# Nanobody substitutions against a DUF465 domain-containing protein

The target was a bacterial DUF465 domain-containing protein.

Target sequence: MEKINKDLLDKLLGENFEFRKAYELHSDYKKKVEEMERKGFLKSDEEIERNRLKKLKLAQKDKMEEIILQYKNEGAGTR

Starting nanobody, numbered sequentially along the chain: QVQLQESGGGLVQAGGSLRLSCAASGIILGLHIAAWYRQTPGKQRERIAIIHLLGSIEYVDSVKGRFTISRDDAKNTMYLQMNSLIPEDTAVYYCNLIVEFFDEAEEFWGRGTQVTVSS

A model of the two together, with the target as the first chain:
């Protein structure tokens, strides 16, 4: 079980507009996917839409991970 | 360490008002999902008001127009203004914070504050 690093999260949400935007989009896509999956059966069009939302959610996660890595590298390397 | 502490509960006559406070430490409250719940004995906790990540606010029907959720970022504190109180509002009130990160979530609760509305 991974703990959320709340200090880093609050720092990024407060300081980095692109991180905050990706964070909010990720949360929105996650909710929409969960809503669709609660229905059980999905029609063909709905399954395509669910897969599209999953890809968008993943893209936001990748963006956030890139920003986190840059923050950690800059903190470690800029003395 | 995240901590939430409610205050402002007590005994009030029907028709009266109370303002509950929830002070947060170890996290910036305004950046996360924040809510008020209440619980009467023998029942499950009920979410009665919530502020979502983008700032939209929702209430359950039983408190709409009477209760107002808000926050003060400078004090890192969330509030519940409760007006036109009725005996059915008697409950323990809890503040709640959900911190999401990717597919993970951590949920935090205060210890609760008792509100008793006498007829």
């Amino acid at each position: 079980m991974e703990k959320i690093n709340k200090d880093l999260l609050d720092k990024l949400l407060g300081e980095n507009f692109e991180f905050r935007k990706a964070y909010e989009l990720h949360s929105d896509y996650k909710k929409k996917v969960e809503e669709m999956e609660r229905k059980g059966f999905l029609k063909s069009d709905e399954e395509i839409e669910r897969n599209r939302l999953k890809k968008l959610k993943l893209a936001q996660k990748d963006k956030m991970e890139e920003i986190i890595l840059q923050y950690k590298n800059e903190g470690a390397g800029t003395r | 360490q995240v901590q939430l502490q409610e205050s402002g509960g007590g005994l009030v006559q029907a028709g009266g008002s109370l303002r509950l406070s929830c002070a947060a430490s170890g996290i910036i409250l305004g950046l996360h999902i924040a809510a008020w719940y209440r619980q009467t004995p023998g029942k499950q906790r009920e979410r009665i008001a919530i502020i979502h990540l983008l700032g939209s606010i929702e209430y359950v029907d039983s408190v709409k127009g009477r209760f107002t959720i808000s926050r003060d970022d400078a004090k890192n504190t969330m509030y519940l203004q409760m007006n036109s109180l009725i005996p059915e509002d008697t409950a323990v009130y809890y503040c709640n914070l959900i911190v999401e990160f990717f597919d993970e979530a951590e949920e935090f609760w205060g210890r609760g504050t008792q509100v008793t509305v006498s007829s």

All structures and binding effects described here were computed, and none was measured in a laboratory.

## Trial 1: I28R

The I28R variant was predicted to bind far worse than the starting design. In CDR1, I28 had packed against target D10 and made a backbone hydrogen bond to it. Arginine might seem a natural partner for aspartate, but the variant could not be placed reliably on the target.

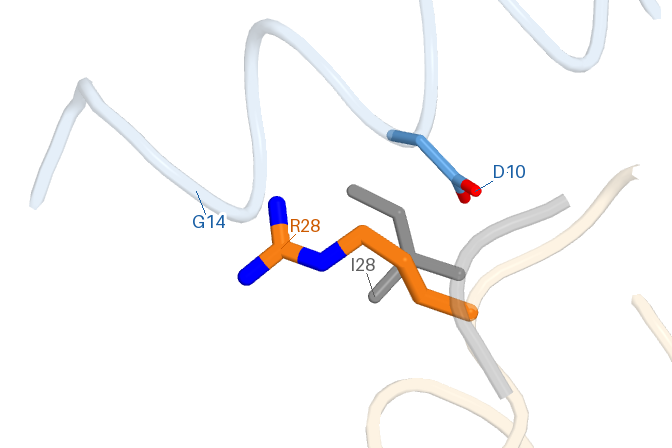
I28R near target D10 and G14, with the old side chain gray, the new one orange and target residues blue. The close-ups each come from a single predicted structure, whose polar contacts are dashed; the discussion ignores those that don't recur across predictions.

## Trial 2: L53P/F101I/A105T

Against the starting design, L53P/F101I/A105T was modelled as much weaker. L53 in CDR2 had rested on target Y23. In CDR3, F101 had met the hydrophobic target residues I4, L9 and I68, while A105 grazed target I4. No dependable binding arrangement emerged, and no single substitution could be blamed.

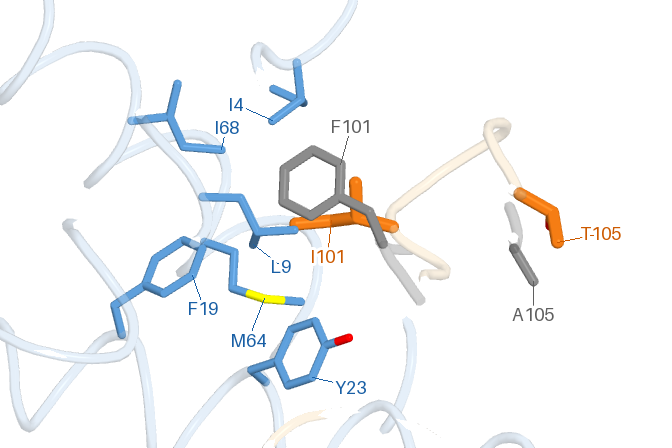
F101I and A105T near target I4, L9, Y23 and I68.

## Trial 3: G26Y/L53F/L54Y

With G26Y/L53F/L54Y, predicted binding weakened sharply. G26 in CDR1 had brushed target D7, while the CDR2 leucines lay on target Y23 and E24. The added rings may have crowded the interface, but the complex was too uncertain to tell.

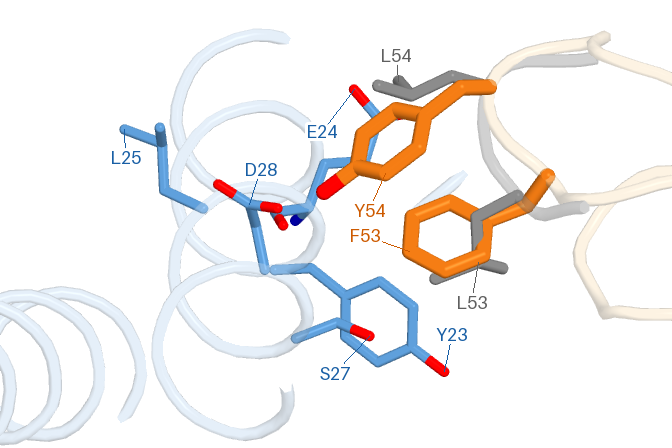
L53F and L54Y, laid onto the earlier pose, near target Y23, E24 and D28.

## Trial 4: G26A

The G26A variant was predicted to bind about as well as the starting design. Alanine lost glycine's faint touch on target D7, and binder L54 gained packing on target D28. A methyl group seemed tolerable at this edge, but was not kept.

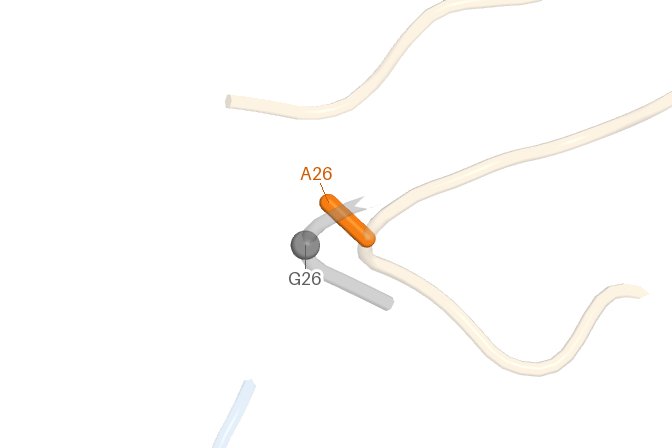
G26A, with no target residue close enough to draw.

## Trial 5: L53I/E100D/F102L

Compared with the starting design, L53I/E100D/F102L had far weaker predicted binding. Binder L53 had touched target Y23, and E100 in CDR3 had hydrogen-bonded to target Y23 and S27. Binder F102 had packed on target K61, M64 and E65. The shorter acid and the lost ring were both plausible costs, but no trustworthy pose was found.

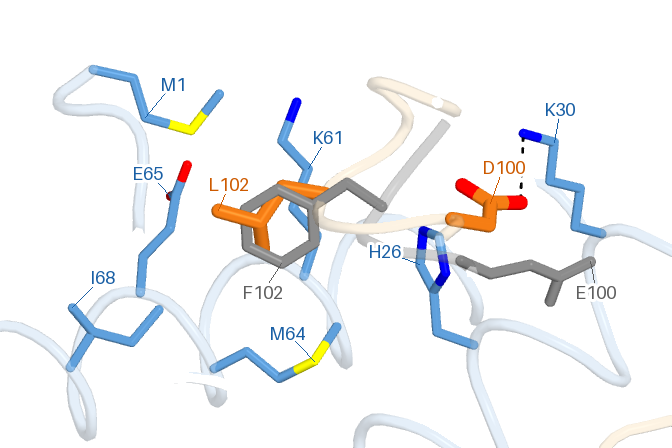
F102L and E100D near target H26, K30, K61 and M64.

## Trial 6: L31F/H52Y/E104S

With L31F/H52Y/E104S, predicted binding improved greatly, and the variant became the best design so far. In CDR1, L31 had contacted target D10 and L13, whereas F31 spread across target L13, G14 and R20. In CDR2, H52 had only grazed target K31, whereas Y52 packed on target D28, K31 and K32. In CDR3, position 104 exchanged packing on target I4 for a light touch on target K30.

Broad rings can cover the hydrocarbon stretches of arginine and lysine, which may have helped. However, the nanobody also shifted, bringing its H32 onto target Y23 and taking its I28 off target D10. The gain belonged to the substitutions as a set.

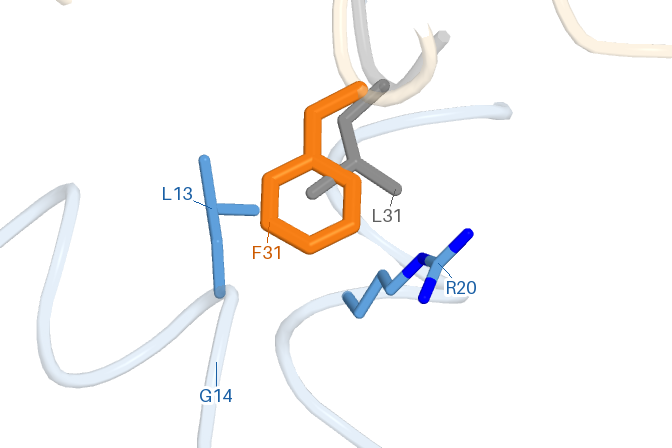
L31F near target L13, G14 and R20, with the old binder laid onto the new pose.

## Trial 7: S104W

The S104W variant was predicted to bind worse than the best design so far. Serine had skimmed target K30, and the much larger tryptophan merely skimmed target I4. The binder moved, and its I33 left target S27 and K31. The extra bulk apparently found little to pack against.

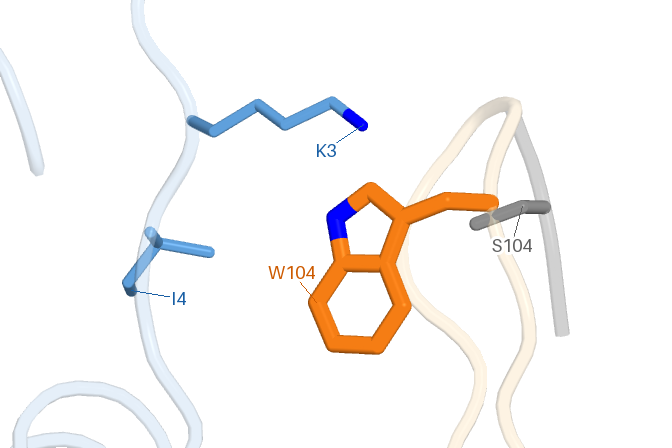
S104W near target K3 and I4.

## Trial 8: I57K

Set beside the best design so far, I57K had about the same predicted binding and was not adopted. Neither side chain at this CDR2 position held a lasting target contact, probably explaining why the added charge mattered little.

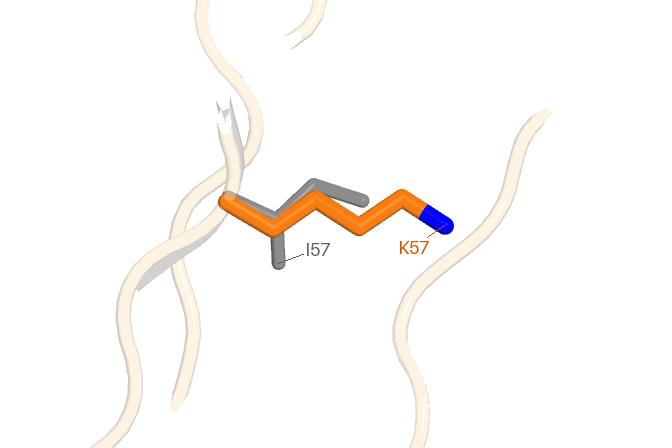
I57K, with no target residue close enough to draw.

## Trial 9: F101L

With F101L, computed binding weakened. Binder F101 had packed on target I4, N5, K6 and L9, but leucine only just reached target I4 and L9. In this setting, a smaller hydrophobic side chain seemed to underfill the site.

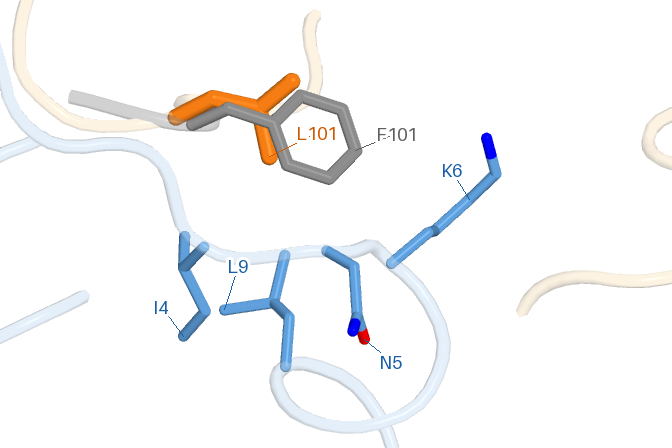
F101L near target I4, N5, K6 and L9.

## Trial 10: V99L

The V99L variant was predicted to bind about equally well and was not kept. In CDR3, valine had brushed target L9 and Y23, while the longer leucine packed on that tyrosine. Binder V2 and G26 lost their hold on target K6, so gains and losses may have cancelled.

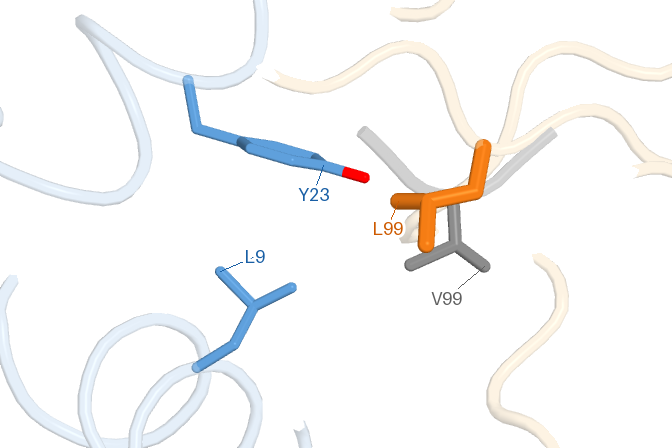
V99L near target L9 and Y23.

## Trial 11: L53I/I98L/V99T

Against the best design so far, L53I/I98L/V99T was modelled as far weaker. Binder I53 retained leucine's contacts with target E24 and D28, L98 in CDR3 stayed on target K31, and T99 settled onto target Y23. The cost may have lain elsewhere: binder F31 left target L13, and binder E100 approached the similarly charged target E34.

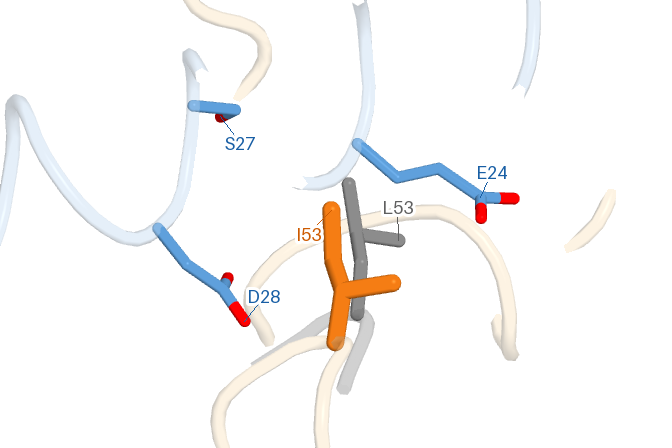
L53I near target E24, S27 and D28.

## Trial 12: L53R

With L53R, predicted binding fell steeply. Binder L53 had packed on target E24 and made a backbone hydrogen bond to target D28. In a shifted pose, arginine instead hydrogen-bonded to target Y23 and S27 and packed on the tyrosine. It formed no salt bridge with the nearby acids, so its charge may have gone uncompensated.

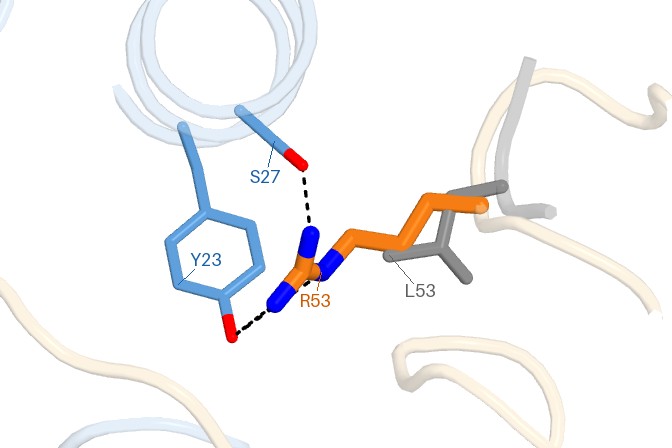
L53R near target Y23 and S27, with the old binder laid onto the new pose.

## Trial 13: Y52R/L54H/F101L

The Y52R/L54H/F101L variant was predicted to bind about as well as the best design so far, which stayed in place. Binder R52 replaced tyrosine's packing with a like-charge approach to target K31. Binder H54 hydrogen-bonded to target D28 and packed on target E24 instead of L25, while binder L101 packed on target I4 and Y23. The accompanying substitutions or the shifted pose may have offset the cost F101L carried alone.

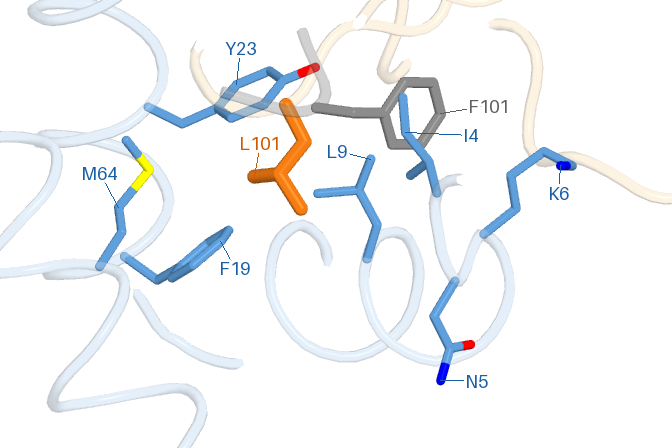
F101L near target I4, L9, F19 and Y23.

## Trial 14: F102H

Relative to the best design so far, F102H had much weaker predicted binding and no reliable pose. Binder F102 had packed among target I4, F19, M64 and I68. Histidine's smaller, polar ring was probably a poor match for that hydrophobic cluster.

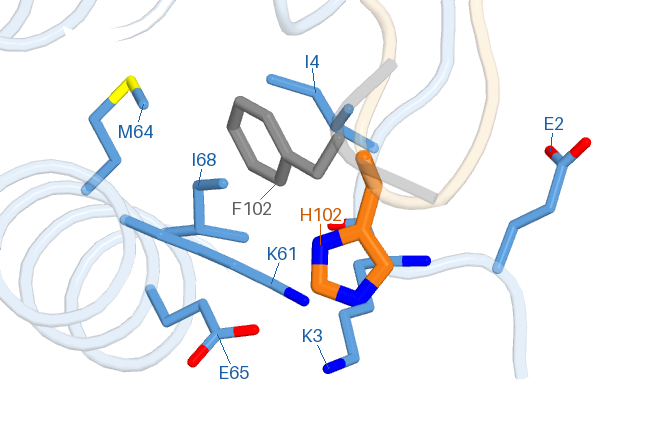
F102H, laid onto the earlier pose, near target I4, K61, M64 and I68.

## Trial 15: Y52D/S104Y/A105T

With Y52D/S104Y/A105T, modelled binding dropped a long way. Binder D52 traded tyrosine's broad packing for a salt bridge to target K31. Binder positions 104 and 105 had both grazed target K30; now Y104 grazed target K6 and T105 held no stable contact. The pose shifted, and the new charge pair apparently could not offset the combined changes.

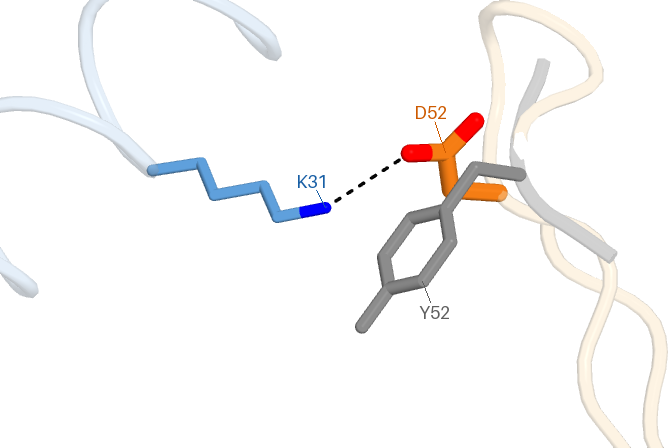
Y52D near target K31, with the old binder laid onto the new pose.

## Trial 16: F31V

The F31V variant was predicted to bind far worse. Binder F31 had spanned target L13, G14 and R20, but valine reached only R20. Binder I50 and I98 also came off target K31. This single substitution suggested that position 31 needed a side chain large enough to cover the patch.

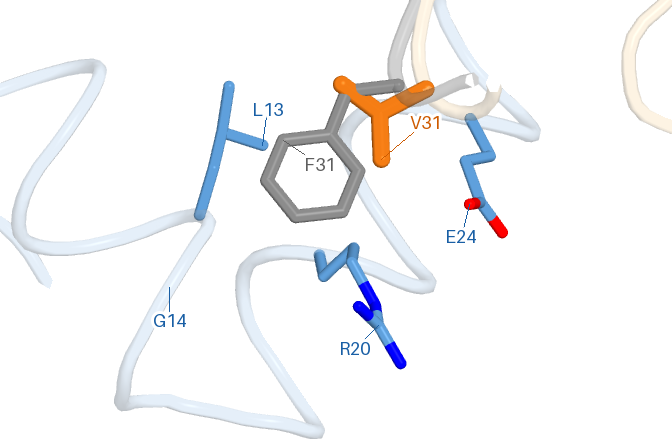
F31V near target L13, G14, R20 and E24.

## Trial 17: F102D

Next to the best design so far, F102D was predicted to bind more weakly. Aspartate kept the backbone hydrogen bond to target K30 and gained a salt bridge with target K61. However, it sat near the acidic target E65 and gave up phenylalanine's packing on target I4, F19, M64 and I68. As with histidine, lost hydrophobic contact was the likely cost.

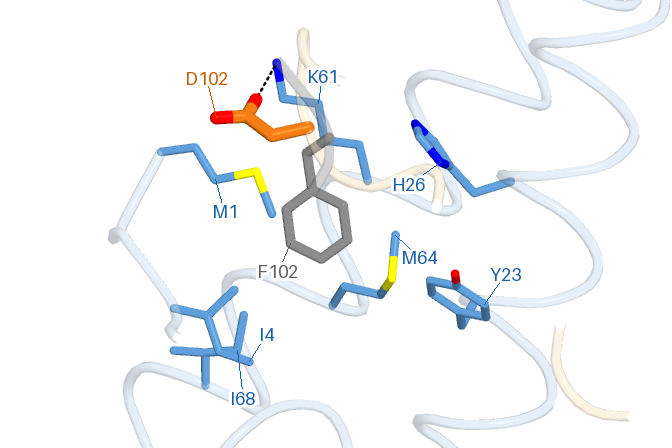
F102D near target M1, I4, K61, M64 and I68.

## Trial 18: E107H

With E107H, predicted binding improved, and the substitution was carried forward. Neither residue at this CDR3 position steadily touched the target. The nanobody shifted, bringing its I28 and F31 onto target D10 and its H32 off target Y23. Similar shifts had appeared in variants predicted to be weaker, so the contacts did not explain the gain.

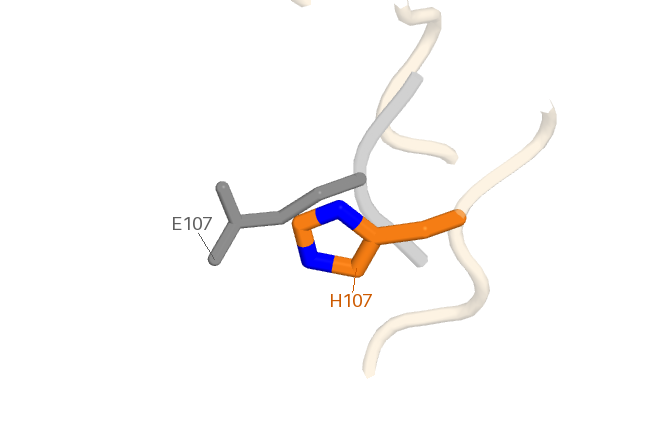
E107H, with no target residue close enough to draw.

## Trial 19: D103W

The D103W variant was predicted to bind far worse than the best design so far. In CDR3, D103 had formed a salt bridge with target K57. Tryptophan packed on target M1 and K61 instead, and binder F102 lost its backbone hydrogen bond to target K30. The new packing seemed a poor exchange for these polar links.

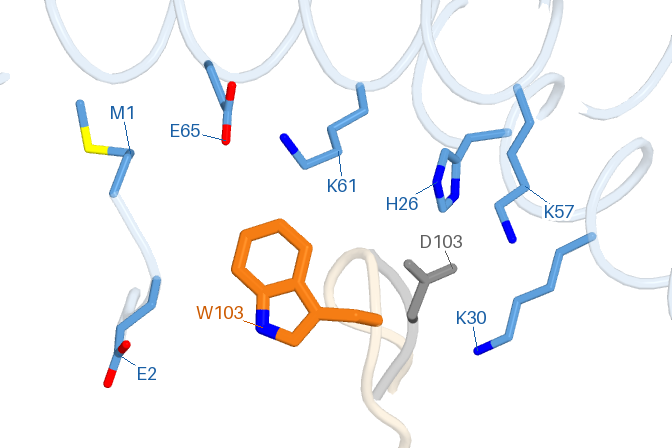
D103W near target M1, K30, K57 and K61.

## The overall best design

The best design carried L31F/H52Y/E104S/E107H. It was predicted to bind far better than the start, with a confidently modelled interface.

Final sequence: QVQLQESGGGLVQAGGSLRLSCAASGIILGFHIAAWYRQTPGKQRERIAIIYLLGSIEYVDSVKGRFTISRDDAKNTMYLQMNSLIPEDTAVYYCNLIVEFFDSAEHFWGRGTQVTVSS

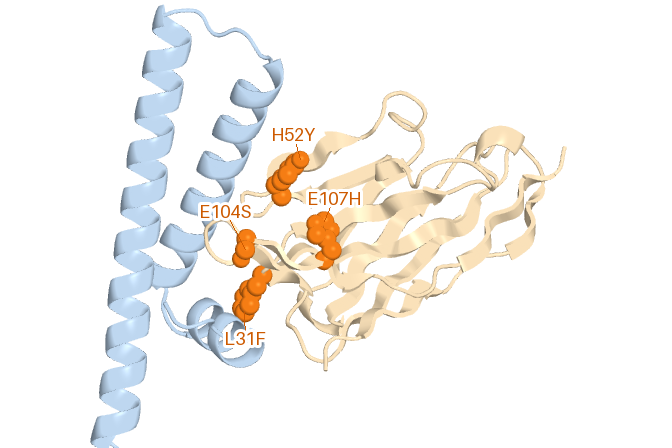
The final complex, with the target pale blue, the binder pale orange and side chains that differ from the start as orange spheres.

## What this target wants from a binder

The predictions favored phenylalanine at binder position 31, over target L13, G14 and R20, and at 101 and 102, against target I4, M64 and I68. Smaller or polar replacements made alone at these positions all weakened predicted binding. Leucine was favored at binder position 53, beside target Y23 and E24, although only arginine was tested there in isolation. Binder Y52 packed on target K31, but its individual value remained unproven.

Around this packing, the favored design paired binder acids with target lysines: D103 with K57, E100 with K30, E106 with K6 and E58 with K31. Only the first pair was probed alone. Binder I28 and H32 held target D10.

The predictions disfavored arginine at binder positions 28 and 53 and tryptophan at 103 and 104. Histidine was preferred to glutamate at 107 for unclear reasons, while G26A, I57K and V99L made little difference. Overall, the models favored keeping both the aromatic packing and the D103 salt bridge, since trading either kind of contact for the other at 102 or 103 was costly.